The binder covers a patch of strands and adjoining loops on a CBM-cenC domain-containing protein from Luteibacter, a surface that mixes hydrophobic and charged side chains with several glycines.

Target sequence: MNTVYPSRLAMSAAVVCACLFTDQATAGTMPAPSLPACHSTIEPDVTCRLPVKNGSFTALTGWEALGDVTLGSEGGASYLSMGHGSSIEQPVYAMFYKWSRAAYALRFRVRAESADAEVDAALYMSDDTGRHTQHIGSVMVTASVGEWRVVELVANGKPFPAPAHVLIKISNGGSGSSIQVTDVVLFDMLQEGAVDLR

Starting binder, a nanobody (VHH): EVQLQASGGGLVQAGGSLRLSCAASRSLFILYGMGWYRQAPGKQRELVASINNRGDTYYPDSVKGRFAISRDNAENTVYLQMNSLKPEDTAVYYCNTKTYTMDSFWGQGTQVTVSS

Residues are numbered sequentially along each chain, not by an antibody scheme. All structures and mutation effects here are computed predictions, not measurements.

## Trial 1: Gly33 and Lys98

How does predicted affinity change with arginine in place of the binder's Gly33 and methionine in place of Lys98? It falls, and the starting design remains the running best.

Gly33's backbone hydrogen-bonds to target Glu64, while Lys98 bonds to the backbone of target Ala65 and Gly67. The variant cannot be placed reliably on the target. Arginine may crowd Glu64, but neither mutation is tested alone.

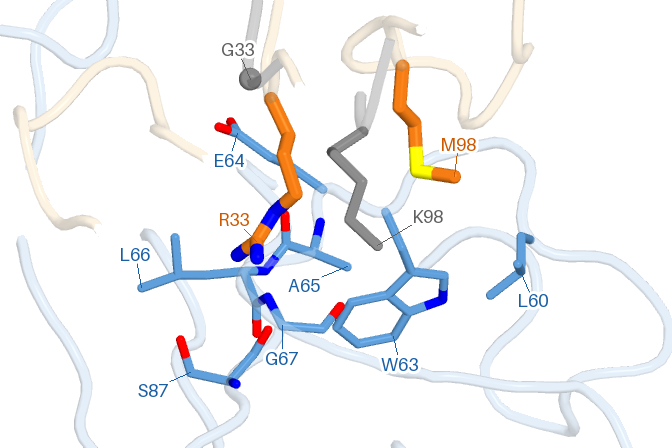
Arginine at 33 and methionine at 98, overlaid on the earlier pose near target Glu64, Ala65 and Gly67, with old side chains gray, new ones orange and target residues blue. Here and below, any dashes link polar atoms that lie close in one sampled model; some don't hold up in repeat predictions, and the text doesn't count them.

## Trial 2: Thr99

Is asparagine in place of Thr99 harmful or helpful? Very helpful, the prediction suggests, and the variant becomes the running best.

In CDR3, threonine touches and hydrogen-bonds to target Glu64. Asparagine keeps only the packing, and binder Tyr100 loses a backbone bond to target Gly62. These losses do not explain the gain.

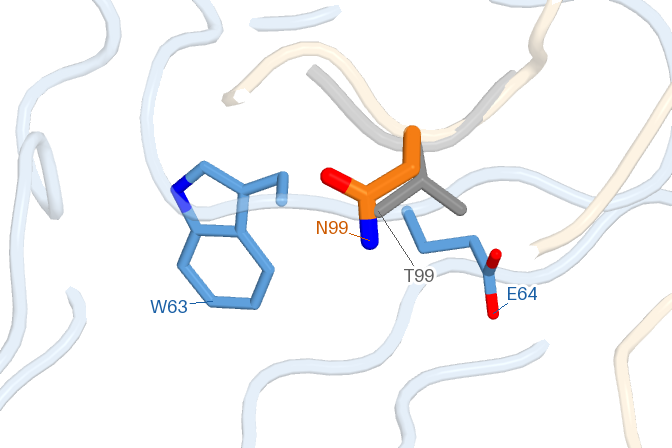
Asparagine in place of Thr99, beside target Trp63 and Glu64.

## Trial 3: Tyr100

Would a variant with phenylalanine in place of Tyr100 beat the running best? Probably not: they are predicted to be about even, so tyrosine stays.

Without its hydroxyl, the residue still meets target Leu60 and keeps its backbone bond to Trp63. It adds hydrophobic contact with target Ala65 and Val69, perhaps offset by binder Asn53 no longer resting against target Arg131.

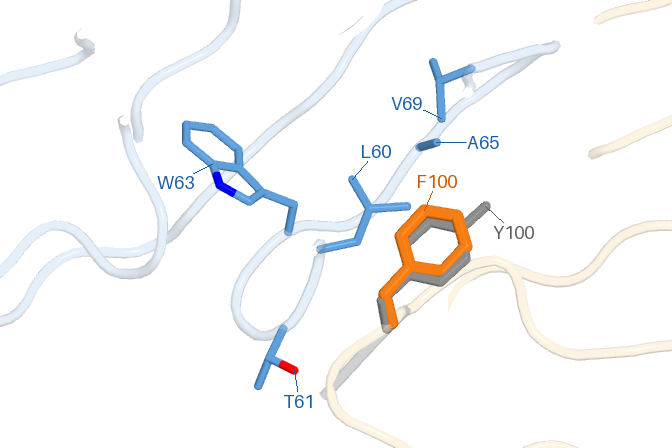
Phenylalanine in place of Tyr100, among target Leu60, Trp63, Ala65 and Val69.

## Trial 4: Asn53

What does proline in place of Asn53 do to predicted affinity? It drops sharply.

This CDR2 asparagine hydrogen-bonds to the backbone of target Thr129 and lies against Arg131. Proline touches target Glu64 and Arg131 without that bond, and the binder shifts. Its rigid ring and missing backbone NH may distort the loop.

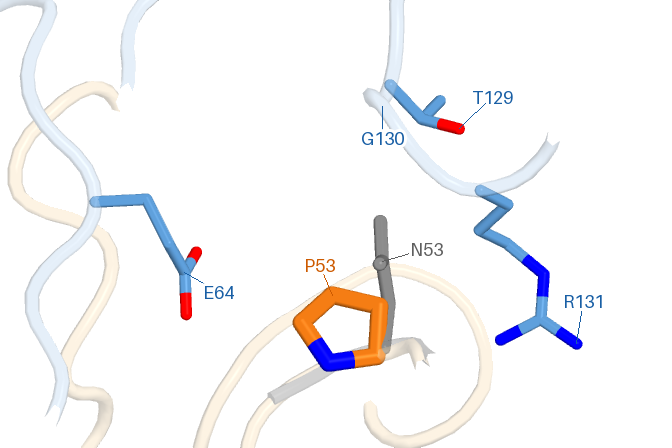
Proline in place of Asn53, near target Glu64, Thr129 and Arg131.

## Trial 5: Tyr58 and Lys98

Do threonine in place of Tyr58 and phenylalanine in place of Lys98 help or harm? They harm predicted binding greatly.

Tyr58 covers target Leu66, Gly67 and Gly85, and Lys98 bonds to the target backbone nearby. No dependable pose emerges for the variant. Losing either the broad ring or lysine's flexible hydrogen-bond donor could be responsible.

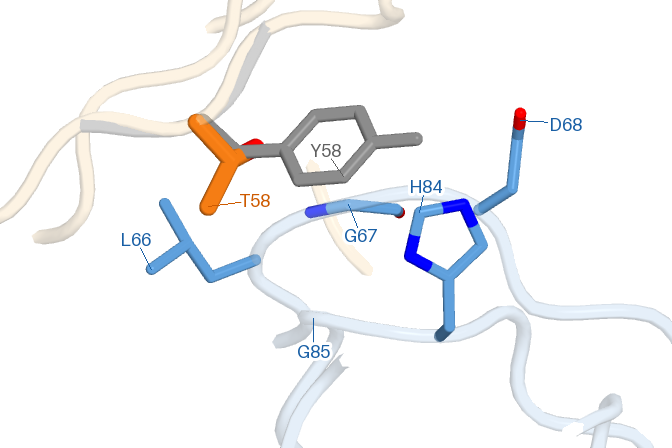
Threonine in place of Tyr58, overlaid on the earlier pose by target Leu66, Gly67 and Gly85.

## Trial 6: Asn53

If built, would a variant with serine in place of Asn53 outdo the running best? Most likely yes, by the prediction, and serine is carried forward.

Position 53 trades target Thr129 and Arg131 for backbone and side-chain hydrogen bonds to Glu64. A small hydroxyl suits that carboxylate, and seems to outweigh two costs: binder Arg54 loses its bond to target Gly130, and binder Asp56 nears the like-charged target Glu89.

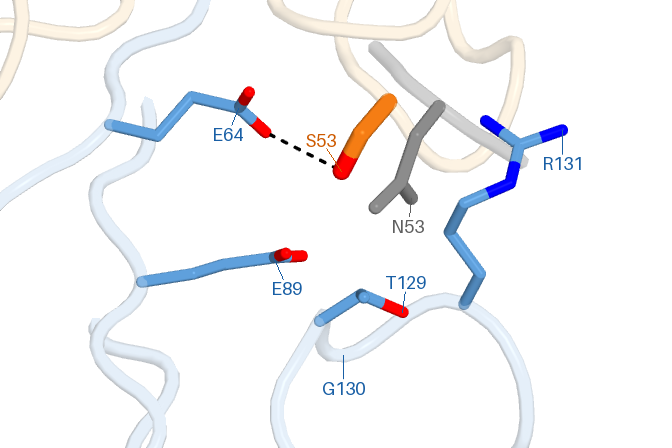
Serine in place of Asn53, with target Glu64, Glu89, Thr129 and Arg131.

## Trial 7: Tyr100

With Ser53 present, how does predicted affinity respond to phenylalanine in place of Tyr100? It falls steeply.

The ring again reaches target Leu60, Ala65 and Val69, but now the backbone bond to target Trp63 disappears. That may be why a previously neutral mutation is costly in this background.

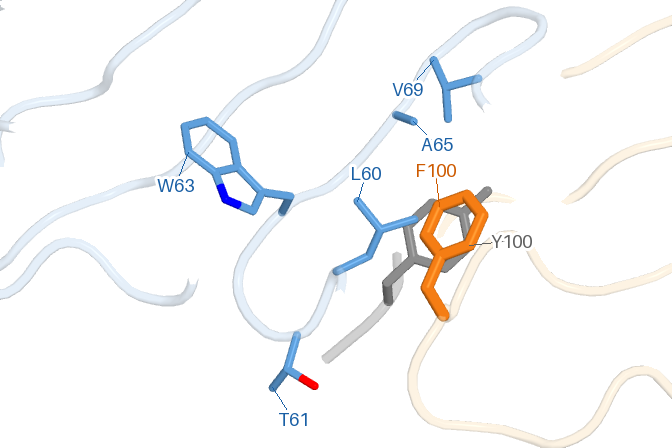
Phenylalanine in place of Tyr100, near target Leu60, Trp63, Ala65 and Val69.

## Trial 8: Tyr32

Is tryptophan in place of Tyr32 a help or a hindrance? A major hindrance, as modelled.

Both residues only graze target Glu64, so the contacts offer no explanation. The larger ring might fit poorly within CDR1.

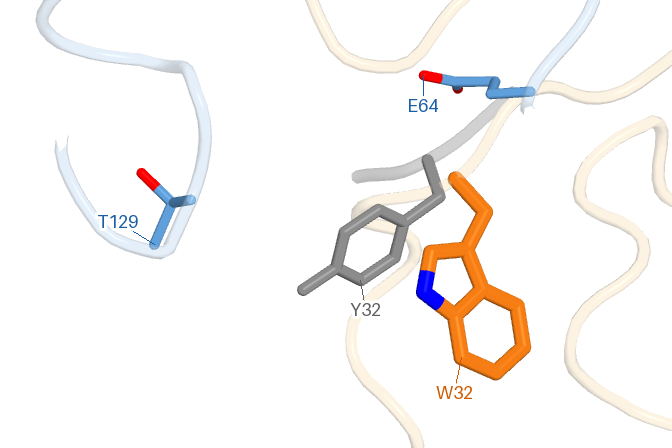
Tryptophan in place of Tyr32, near target Glu64 and Thr129.

## Trial 9: Ile30 and Arg54

Would serine in place of Ile30, with lysine in place of Arg54, improve on the running best? Probably not; the variant is expected to fall far short.

Ile30 has no lasting target contact, whereas Arg54 forms a salt bridge with target Glu89. The variant's placement is uncertain. Lysine keeps the charge but lacks arginine's broad hydrogen-bonding group, though serine could also unsettle CDR1.

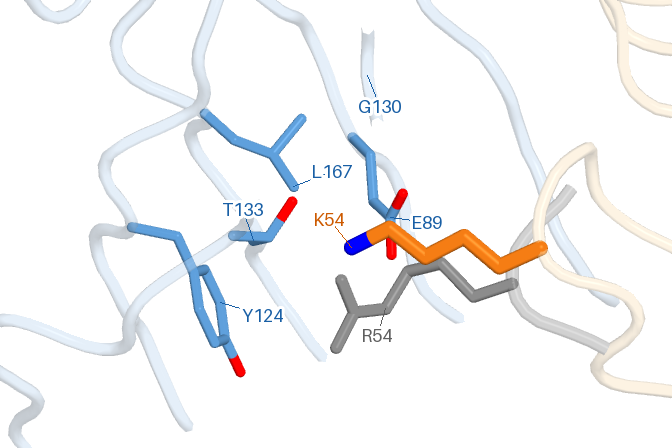
Lysine in place of Arg54, near target Glu89 and Tyr124.

## Trial 10: Tyr32 and Thr57

Where does predicted affinity go with isoleucine in place of Tyr32 and leucine in place of Thr57? It rises, and both join the running best.

Before and after, position 32 only brushes target Glu64, and position 57 target Leu66. Binder Lys98, however, gains packing against Leu66. The benefit may be an indirect settling of the loops, and cannot be assigned to either mutation.

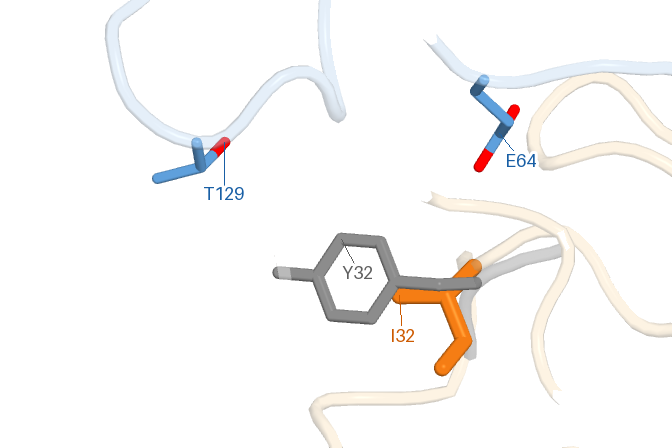
Isoleucine in place of Tyr32, near target Glu64 and Thr129.

## Trial 11: Ser50 and Leu57

Are valine in place of Ser50 and arginine in place of Leu57 harmful or helpful? Very harmful, according to the prediction.

Ser50 hydrogen-bonds to the backbone of target Gly67, while Leu57 hardly reaches the target. The variant finds no convincing pose. Valine lacks the hydroxyl for that bond, but arginine's added charge may also matter.

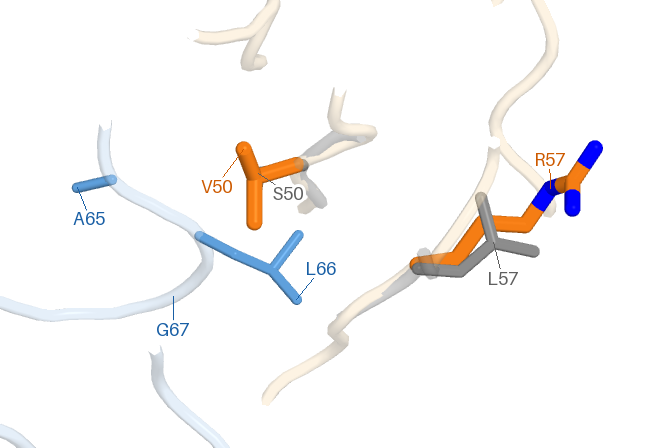
Valine at 50 and arginine at 57, overlaid on the earlier pose beside target Ala65, Leu66 and Gly67.

## Trial 12: Phe29

Would a design with leucine in place of Phe29 bind better than the running best? Probably not; it is predicted to be far weaker.

Phe29 makes no consistent target contact, yet without it the binding pose becomes uncertain. Its ring may support CDR1 from within.

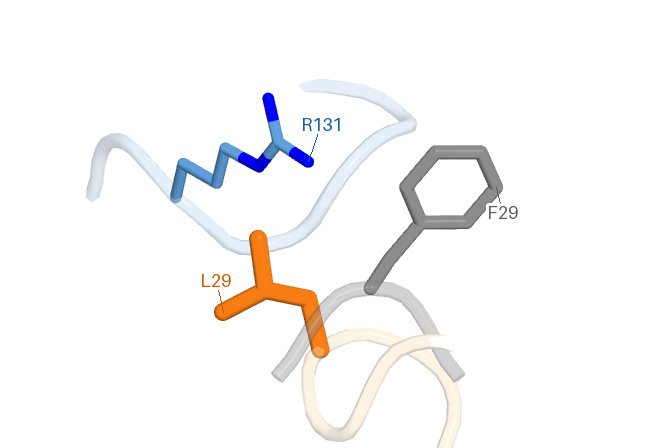
Leucine in place of Phe29, overlaid on the earlier pose with target Arg131.

## Trial 13: Ser53 and Tyr100

What happens to predicted affinity with lysine in place of Ser53 and phenylalanine in place of Tyr100? It falls a long way.

Lysine replaces serine's side-chain hydrogen bond to target Glu64 with a salt bridge, and phenylalanine keeps tyrosine's contacts. But the binder shifts: its Asn52 and Arg54 lose packing against target Leu66 and Glu89 respectively, and its Asp56 loses a salt bridge to target Lys169. Lysine's length may displace CDR2, although phenylalanine could share the blame.

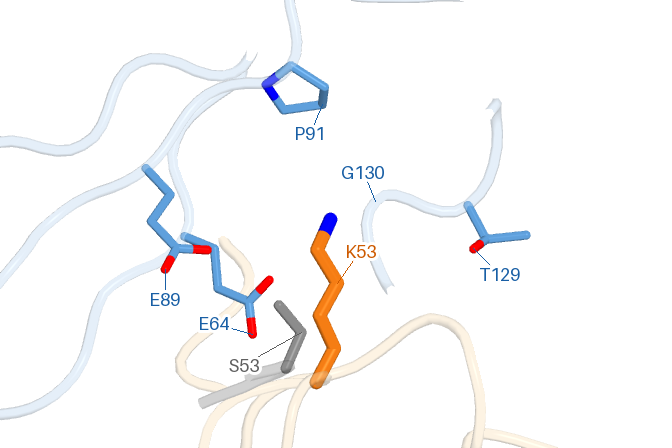
Lysine in place of Ser53, near target Glu64, Glu89 and Gly130.

## Trial 14: Tyr100 and Thr101

Does it help or hurt to put asparagine in place of Tyr100 and isoleucine in place of Thr101? It hurts predicted binding badly.

Tyr100 engages target Leu60 and Trp63, and Thr101 hydrogen-bonds to the backbone of target Gly62. The variant yields no trustworthy pose, possibly from losing the aromatic ring, threonine's hydroxyl or both.

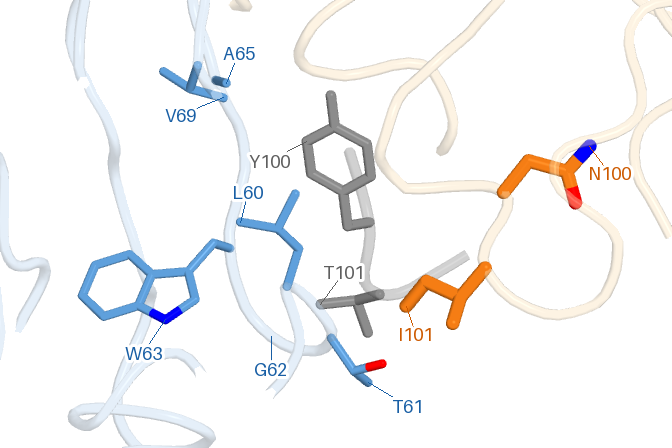
Asparagine at 100 and isoleucine at 101, overlaid on the earlier pose near target Leu60, Gly62 and Trp63.

## Trial 15: Asp56

Assuming it were built, would a variant with methionine in place of Asp56 beat the running best? Probably not; its computed binding is much weaker.

Asp56 pairs with target Lys169 despite sitting near Glu89. Methionine merely skims target Leu66 and Glu89, and binder Arg54 loses its packing against Glu89. The salt bridge seems worth more than relief from the repulsion.

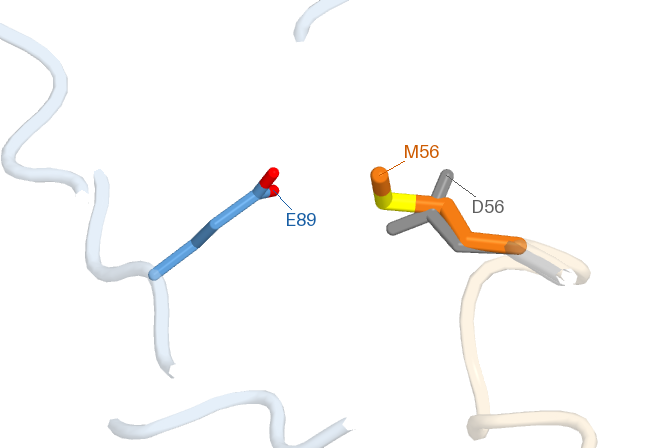
Methionine in place of Asp56 near target Glu89, with the old binder overlaid on the new pose.

## What this target wants

The best design overall comes from trial 10 and is predicted to bind far better than the start. It carries isoleucine in place of Tyr32, serine in place of Asn53, leucine in place of Thr57 and asparagine in place of Thr99.

Final sequence: EVQLQASGGGLVQAGGSLRLSCAASRSLFILIGMGWYRQAPGKQRELVASINSRGDLYYPDSVKGRFAISRDNAENTVYLQMNSLKPEDTAVYYCNTKNYTMDSFWGQGTQVTVSS

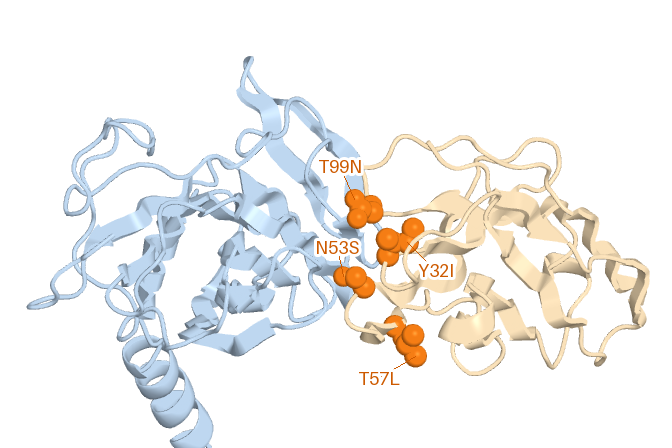
The final complex, with the target pale blue, the binder pale orange and side chains that differ from the start as orange spheres.

The predictions favor a binder that hydrogen-bonds to the target's backbone from Gly62 to Gly67, here through Ser50, Lys98, Tyr100 and Thr101. Binder Leu47, Asn52 and Tyr58 add packing over target Leu66 to Asp68, and tyrosine is the safer ring at position 100, against target Leu60.

Around target Glu64, they favor compact binder residues: glycine at 33, serine at 53 and asparagine at 99. Target Glu89 and Lys169 are best met by opposite charges, the binder's Arg54 and Asp56. At the margins, they favor keeping Phe29 and pairing Ile32 with Leu57.

They argue against proline at 53, tryptophan at 32 and methionine at 56. Long, charged residues at 33 or 53 and loss of the hydroxyls at 50 or 101 also look risky, though those mutations appear only alongside others.